The target is Cse2/CasB, a bacterial protein of the type I-E CRISPR system. Its sequence is: MSVELPDFVALRARFESEAFSNGARAELRRLPDMESVALCPALYRLFPGQKPDDRHLRLAFLLPCCKHDAKAKSLGTQLAKAKVSEARVLQVARAHSPLDLIQLRRLLTHAEPAVNWAEFGKTLWYWGDRARRQLVEDYYLAQFPLAKGAQQ

The site combines several helices with neighbouring loops. The binder is a nanobody, which starts as: QVQLVETGGGLVQPGGSLRLSCTASGYTISISASNWVRQAPGKGLEWLSGIGERTGRTRYVDSVKGRFTISRDNAKNTLYLQMNSLQPDDTAVYFCAGGSGGYEDIELYDYWGQGTQVTVSS

Predicted starting complex, target first:
């Protein structure tokens, strides 16, 4: 059978909903690292009836950092638009667990870029070398767009 | 270049045990989730188990739960599968794989080993 993905846009909406509560939002915003996510009661409100794994933990860790915008481009493009330095983007892309997502969370908290959670959620769900390469590629393509026309 | 090399396969009697190892080079197994997948003769790929790169949380397909245990040793850059209570229908080539953050999404793995044969027969 095919693997069912979370509805990432609905997940962000749940985070913002009145039913989720200000207390649960504060719990997620205060997380210092990925290990603490597993002990956070708000994780289980996000994913009721599920046994969370590192995919769920990555989502919960980054969920507070960005608002949803269905028109937003890829994360790398949005970071370029927000004028995040290449050094900060490369720091995230070159880091290994656990530092990579800690650095990403710090970067997003500072830059507050718009993200399309339908795509950003998938990026976090499948976070690995391909996701890191895509982040860097999208960032630099947005910084240095291709010349006009095929003659270039 | 990235290489994943499985060892520890072989012939074993029903009810027996084997421990598979997968040593990575050119790749650090703590980058993303690591998985074991098998292919029985004439069958497709079957995801068996995965272990998370951050908290070490594990998942198993129901058919191996309680019999197989996935683990890793980051210092040795090595993934393990302890297989107990082996039965003839566990006969397959066993692969380690990973590179994406997904578990059972086999088609998304960036890196695969060459496989090791496990045969369970009397």
């Amino acid at each position: 059978m095919s693997v069912e993905l979370p509805d990432f846009v609905a997940l962000r909406a749940r985070f913002e909903s009145e039913a989720f509560s200000n207390g649960a939002r504060a719990e997620l915003r205060r997380l210092p690292d990925m290990e603490s996510v597993a002990l956070c009661p708000a994780l289980y409100r996000l994913f009721p009836g599920q046994k969370p794994d590192d995919r769920h933990l990555r989502l919960a860790f980054l969920l507070p950092c960005c608002k949803h915008d269905a028109k937003a481009k890829s994360l790398g493009t949005q970071l370029a638009k927000a004028k995040v330095s290449e050094a900060r983007v490369l720091q995230v892309a070159r880091a290994h667990s656990p530092l990579d997502l800690i650095q990403l969370r710090r970067l997003l908290t500072h830059a507050e870029p718009a993200v399309n959670w339908a795509e950003f959620g998938k990026t976090l769900w499948y976070w690995g070398d391909r996701a890191r390469r895509q982040l860097v590629e999208d960032y630099y393509l947005a910084q240095f767009p291709l010349a006009k026309g095929a003659q270039q | 270049q990235v290489q994943l090399v499985e060892t520890g396969g072989g012939l074993v009697q029903p009810g027996g045990s084997l421990r598979l190892s997968c040593t990575a080079s050119g790749y650090t197994i703590s980058i993303s989730a690591s998985n074991w997948v098998r292919q029985a003769p004439g069958k497709g790929l079957e995801w068996l188990s995965g272990i998370g790169e951050r908290t070490g949380r594990t998942r198993y397909v129901d058919s191996v739960k309680g019999r197989f245990t996935i683990s890793r040793d980051n210092a040795k850059n090595t993934l393990y599968l302890q297989m107990n209570s082996l039965q003839p229908d566990d006969t397959a080539v066993y692969f380690c794989a990973g590179g994406s953050g997904g578990y059972e999404d086999i088609e998304l793995y960036d890196y695969w080993g060459q496989g090791t044969q496990v045969t369970v027969s009397s």

On the target, the site includes K51 to R58, H96 to L101 and K122 to R133, along with V3, M34 and E35. Numbering is sequential along each chain and follows no antibody scheme. All structures and outcomes here come from computer predictions of the interface, and none is measured.

What happens to the starting design with G101->F/Y103->R, both in CDR3?

Result: Predicted affinity is far lower. Binder G101 forms backbone hydrogen bonds with target R58, Y126 and W127, while Y103 rests against target D53 and R55. The variant cannot be placed reliably, so its contacts are unknown and neither replacement can be singled out.

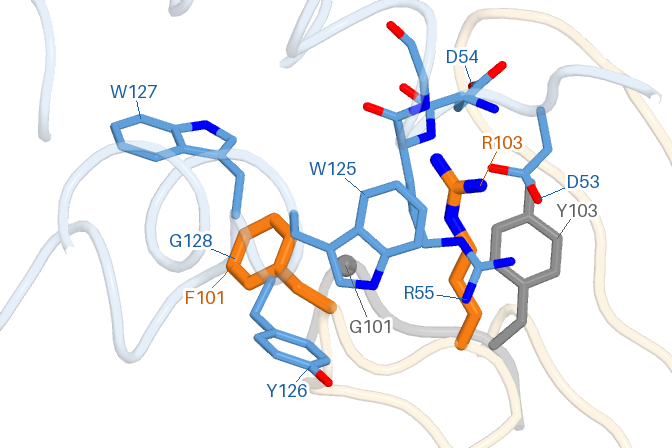
G101->F/Y103->R is overlaid on the earlier pose near target D53, R55, Y126 and W127, with old side chains gray, new ones orange and target residues blue. In every panel, a dashed line is a polar contact in that particular model; the text goes by what most predictions agree on, which may be fewer bonds.

How does R57->D/Y103->M, spanning CDR2 and CDR3, fare?

Result: This variant is expected to be a much weaker binder. Binder R57 hydrogen-bonds to the backbone of target P52, and both original residues touch target D53. An aspartate might be repelled there, but the modelled arrangement is too uncertain to tell. The starting sequence remains the working design.

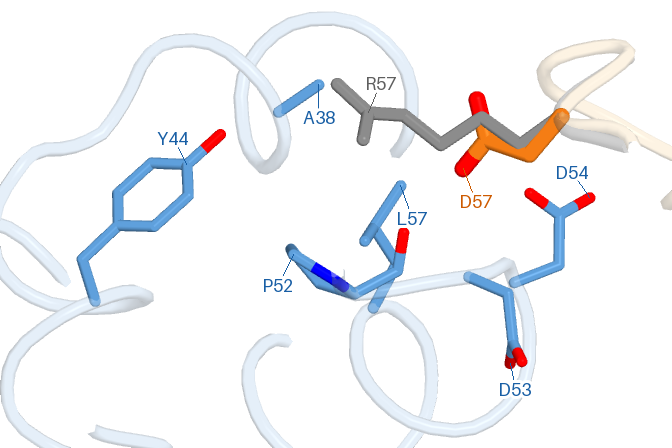
R57->D is superimposed on the earlier pose beside target P52, D53 and D54.

What is the effect of I31->Q/R54->H, in CDR1 and CDR2?

Result: The pair is predicted to improve binding and enters the working design. Binder I31 lies against target H96 and D129, whereas glutamine hydrogen-bonds to H96. At binder position 54, histidine gives up a salt bridge with target D100, but avoids arginine's like-charge approach to target R58 and R132 and hydrogen-bonds to R58 and S97. Either replacement, or both, could account for the gain.

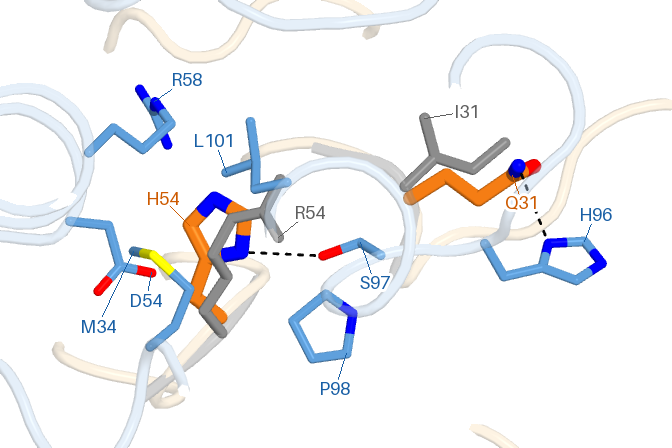
I31->Q/R54->H appears with target M34, D54, R58, H96 and S97.

How does the working design respond to D105->W in CDR3?

Result: Its predicted affinity falls sharply. Aspartate touches target V3 and hydrogen-bonds to target Y126. Tryptophan leans on target K122 and Y126 without that bond, suggesting that bulk is a poor substitute for the polar contact.

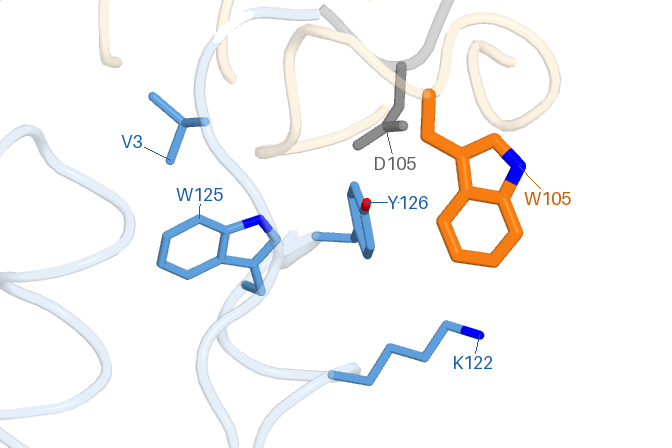
D105->W is shown among target V3, K122, W125 and Y126.

What does Q31->D do in CDR1?

Result: Predicted affinity is higher, and D31 is carried forward. Aspartate preserves glutamine's contact and hydrogen bond with target H96 and adds a bond to the backbone of target S97. The shorter, charged side chain seems to suit this loop. Elsewhere, binder D110 gains a hydrogen bond to the backbone of target R130.

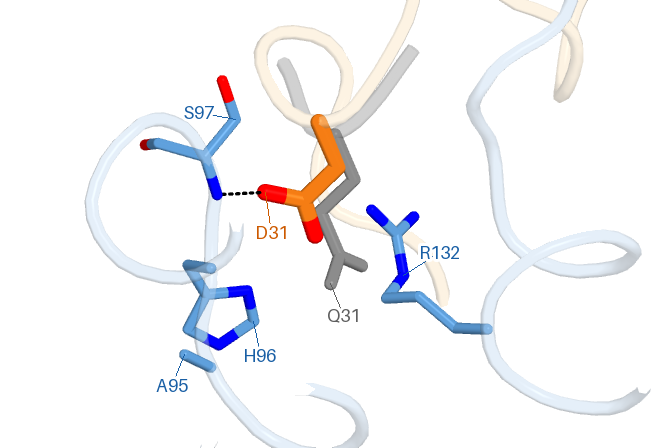
Q31->D is drawn beside target H96, S97 and R132.

What follows from G101->P in CDR3?

Result: Proline is predicted to impair binding severely. It touches target Y126 but loses glycine's backbone bonds to target R58, Y126 and W127, and binder G99 loses its bond to target D129. Proline has no amide hydrogen and restricts the backbone, which probably disrupts this pairing of the chains.

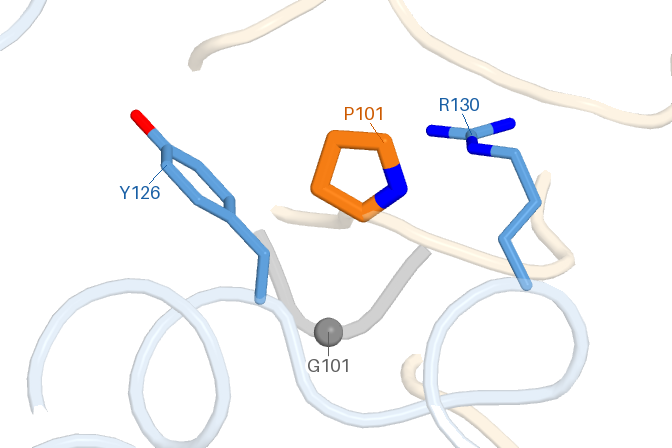
G101->P is seen near target Y126 and R130, with the old binder overlaid on the new pose.

How does L108->Y, further along CDR3, compare with the working design?

Result: The variant is expected to be a stronger binder and becomes the working design. Leucine contacts only target Y126. Tyrosine keeps that contact and also reaches target K122, lying against it and forming a hydrogen bond, so its length and polar tip may both help.

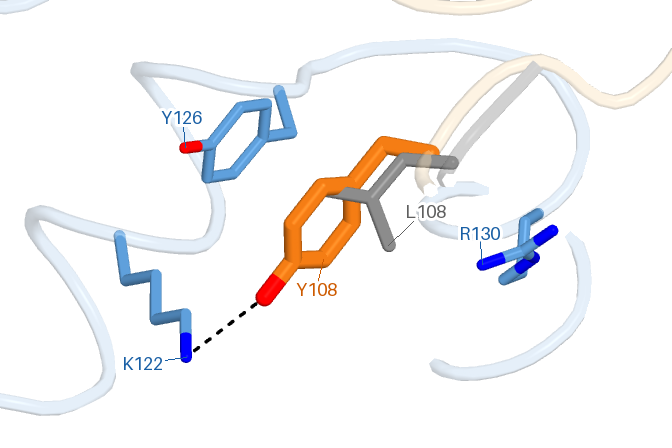
L108->Y appears alongside target K122, Y126 and R130.

What comes of G101->S in CDR3?

Result: Predicted affinity is lower. Serine bonds to the backbone of target W127 through both its main chain and its hydroxyl, but glycine's bonds to target R58 and Y126 disappear. Even a small side chain seems to disturb the loop's fit.

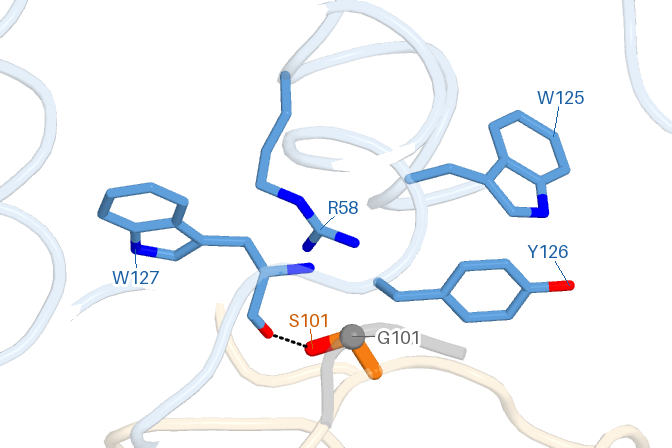
G101->S is shown with target R58, W125, Y126 and W127.

What if H54->R returns this CDR2 position to its starting residue?

Result: Predicted affinity is about the same, and H54 stays. Arginine loses histidine's hydrogen bond to target R58, retains the bonds to target D54 and S97, and forms a salt bridge with target E35. These changes may offset one another.

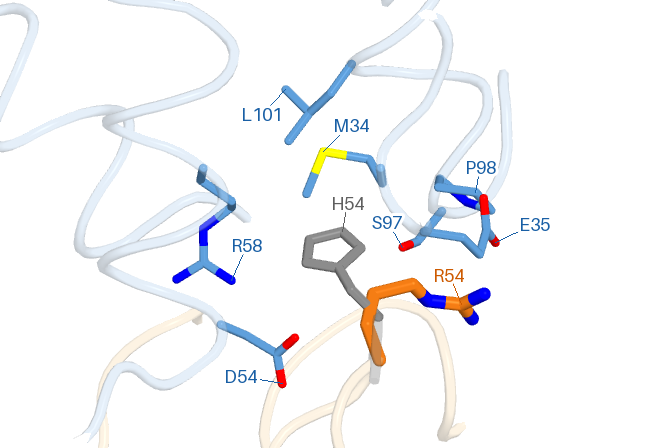
H54->R is drawn among target E35, D54, R58 and S97.

How does Y27->K/G101->Y, in CDR1 and CDR3, turn out?

Result: A far weaker binder is expected. Binder Y27 only grazes target D129, while lysine forms a salt bridge with it but also approaches the positive target R132. Tyrosine at 101 rests on target R58 without glycine's backbone bonds, and binder E53 loses its salt bridge to that arginine. This fits the other replacements of G101, although lysine's share is unknown.

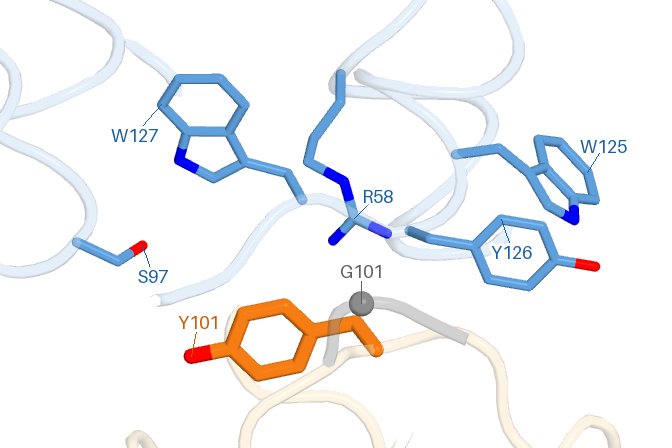
G101->Y is pictured near target R58, Y126 and W127.

What difference does S30->D make in CDR1?

Result: Predicted binding is essentially unchanged, so S30 remains. Either side chain only brushes target S97, suggesting a peripheral position. Binder D31 gains a salt bridge with target R132 but also comes near the like-charged target D129.

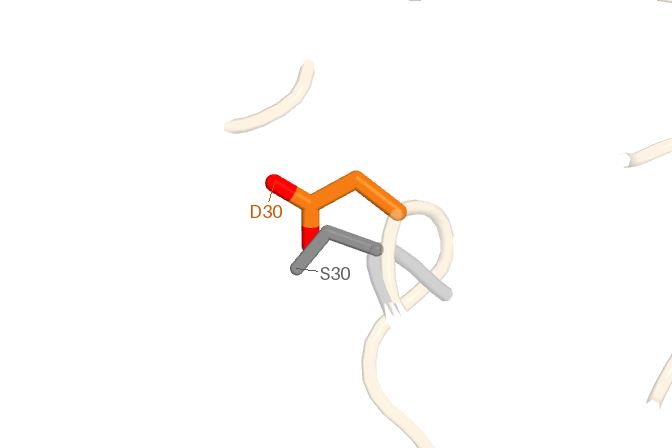
S30->D is shown with no target residue close enough to draw.

What happens with the adjacent CDR2 replacements G52->A/E53->G?

Result: Together they are predicted to impair binding greatly. Alanine presses against target D54, which G52 scarcely reaches. Glycine at 53 keeps the backbone bond to target D54 but cannot form glutamate's salt bridge with target R58. Crowding, the lost charge pair or both could be responsible.

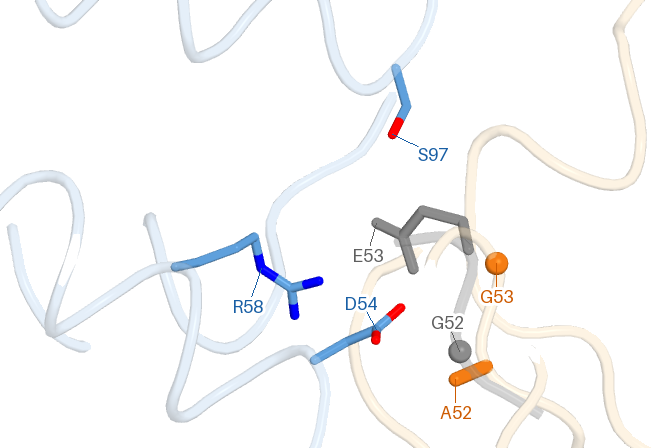
G52->A/E53->G appears beside target D54, R58 and S97.

How does Y108->F in CDR3 affect the working design?

Result: The variant has lower predicted affinity. Phenylalanine still lies against target K122 and Y126 but lacks the hydroxyl that bonds to K122, which suggests that this bond contributes. Binder D110 also loses its salt bridge with target R133.

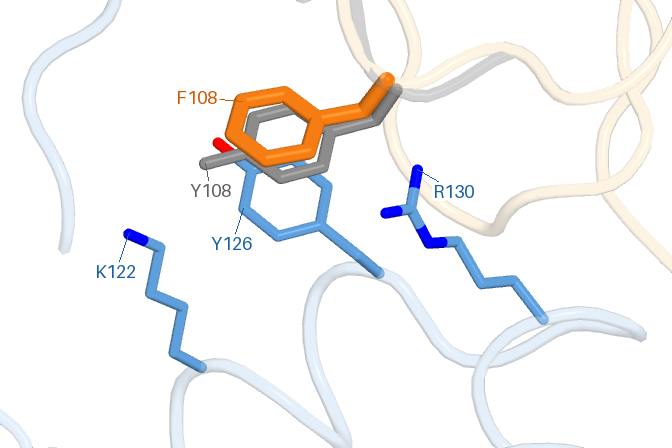
Y108->F is drawn with target K122, Y126 and R130.

What is the outcome of Y103->A/D105->G in CDR3?

Result: This is expected to be a much weaker binder. Alanine gives up tyrosine's contacts with target D53 and R55, and glycine loses aspartate's hydrogen bond to target Y126. Binder G99 and G101 also lose backbone bonds, so the removed side chains may help hold the loop in place.

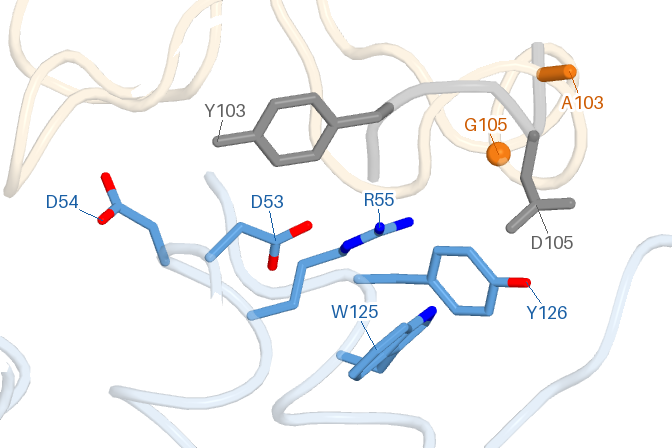
Y103->A/D105->G is shown near target D53, R55 and Y126.

How does D31->S/E104->Y, spanning CDR1 and CDR3, perform?

Result: Predicted affinity drops steeply. Serine lacks aspartate's hydrogen bonds to target H96 and S97. Tyrosine maintains glutamate's contact with target V3 but forfeits its salt bridge with target R55. Both replacements remove polar contacts, and their effects cannot be separated.

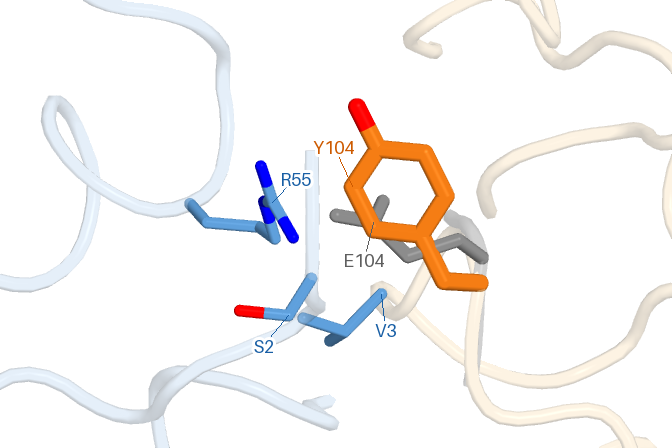
E104->Y is pictured with target S2, V3 and R55.

What does G52->Q bring to CDR2?

Result: It is predicted to impair binding by a wide margin. Where glycine hardly meets the target, glutamine touches target D53 and D54 and bonds to the D54 backbone. However, binder R59 and Y103 no longer lie against target D53, so the added side chain may displace useful neighbours.

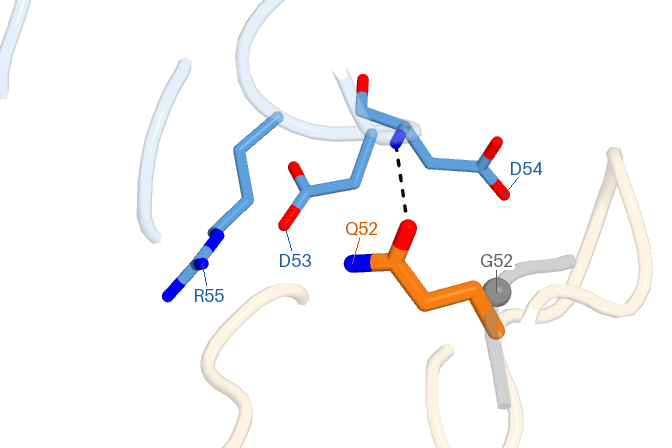
G52->Q appears next to target D53, D54 and R55.

Where does D105->I in CDR3 stand against the working design?

Result: Its predicted affinity is much lower. Isoleucine contacts target V3 and Y126 but cannot make aspartate's hydrogen bond to Y126, and binder Y108 no longer rests on target K122. As with tryptophan, nonpolar contact appears not to compensate.

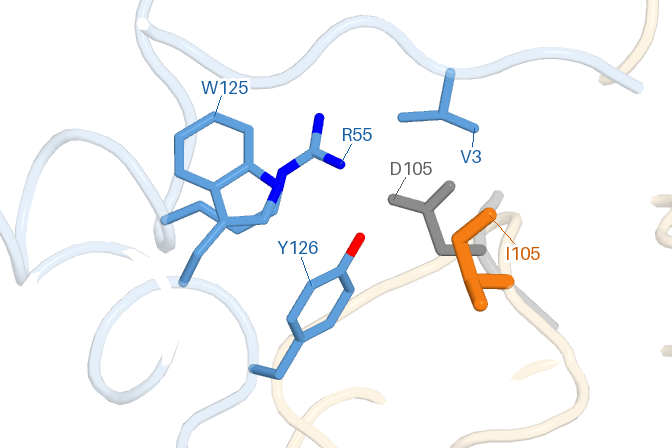
D105->I is drawn among target V3, R55, W125 and Y126.

What happens with R57->Y in CDR2?

Result: Predicted affinity stays roughly level, and R57 is retained. Tyrosine keeps the contact with target D53 while losing the hydrogen bond to the backbone of target P52, suggesting that this bond is dispensable.

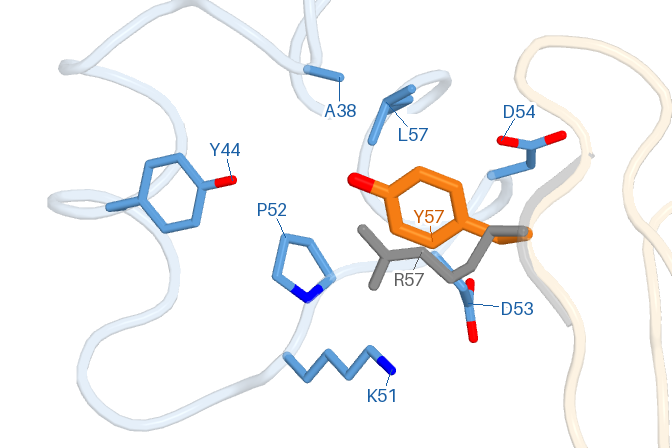
R57->Y is shown beside target K51, P52 and D53.

The best design overall carries I31->D/R54->H/L108->Y. Its predicted affinity is far higher than that of the start, and its interface is modelled with confidence. Its sequence is: QVQLVETGGGLVQPGGSLRLSCTASGYTISDSASNWVRQAPGKGLEWLSGIGEHTGRTRYVDSVKGRFTISRDNAKNTLYLQMNSLQPDDTAVYFCAGGSGGYEDIEYYDYWGQGTQVTVSS

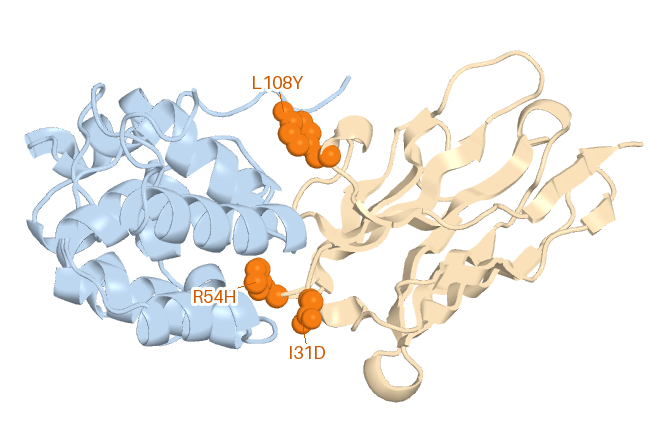
The whole final complex shows the target in pale blue and the binder in pale orange, with the side chains of I31->D/R54->H/L108->Y as orange spheres.

For this target, the predictions favor a CDR3 whose backbone pairs with target Y126, W127 and D129 through binder G99 and G101. Around that pairing, they favor aspartate at 105 to bond with target Y126, and tyrosine at 108, whose hydroxyl reaches target K122. In CDR1, they favor aspartate at 31, bonding to target H96 and S97.

The modelled interface also pairs binder E53, E104 and D110 with target arginines and sets binder Y103 against target D53 and R55, though none of these binder residues is tested alone. Binder positions 30, 54 and 57 tolerate the alternatives tried. The predictions argue against adding side chains at binder G52 or G101, and against trading D105 for a hydrophobic residue, even when the replacement makes new contacts of its own.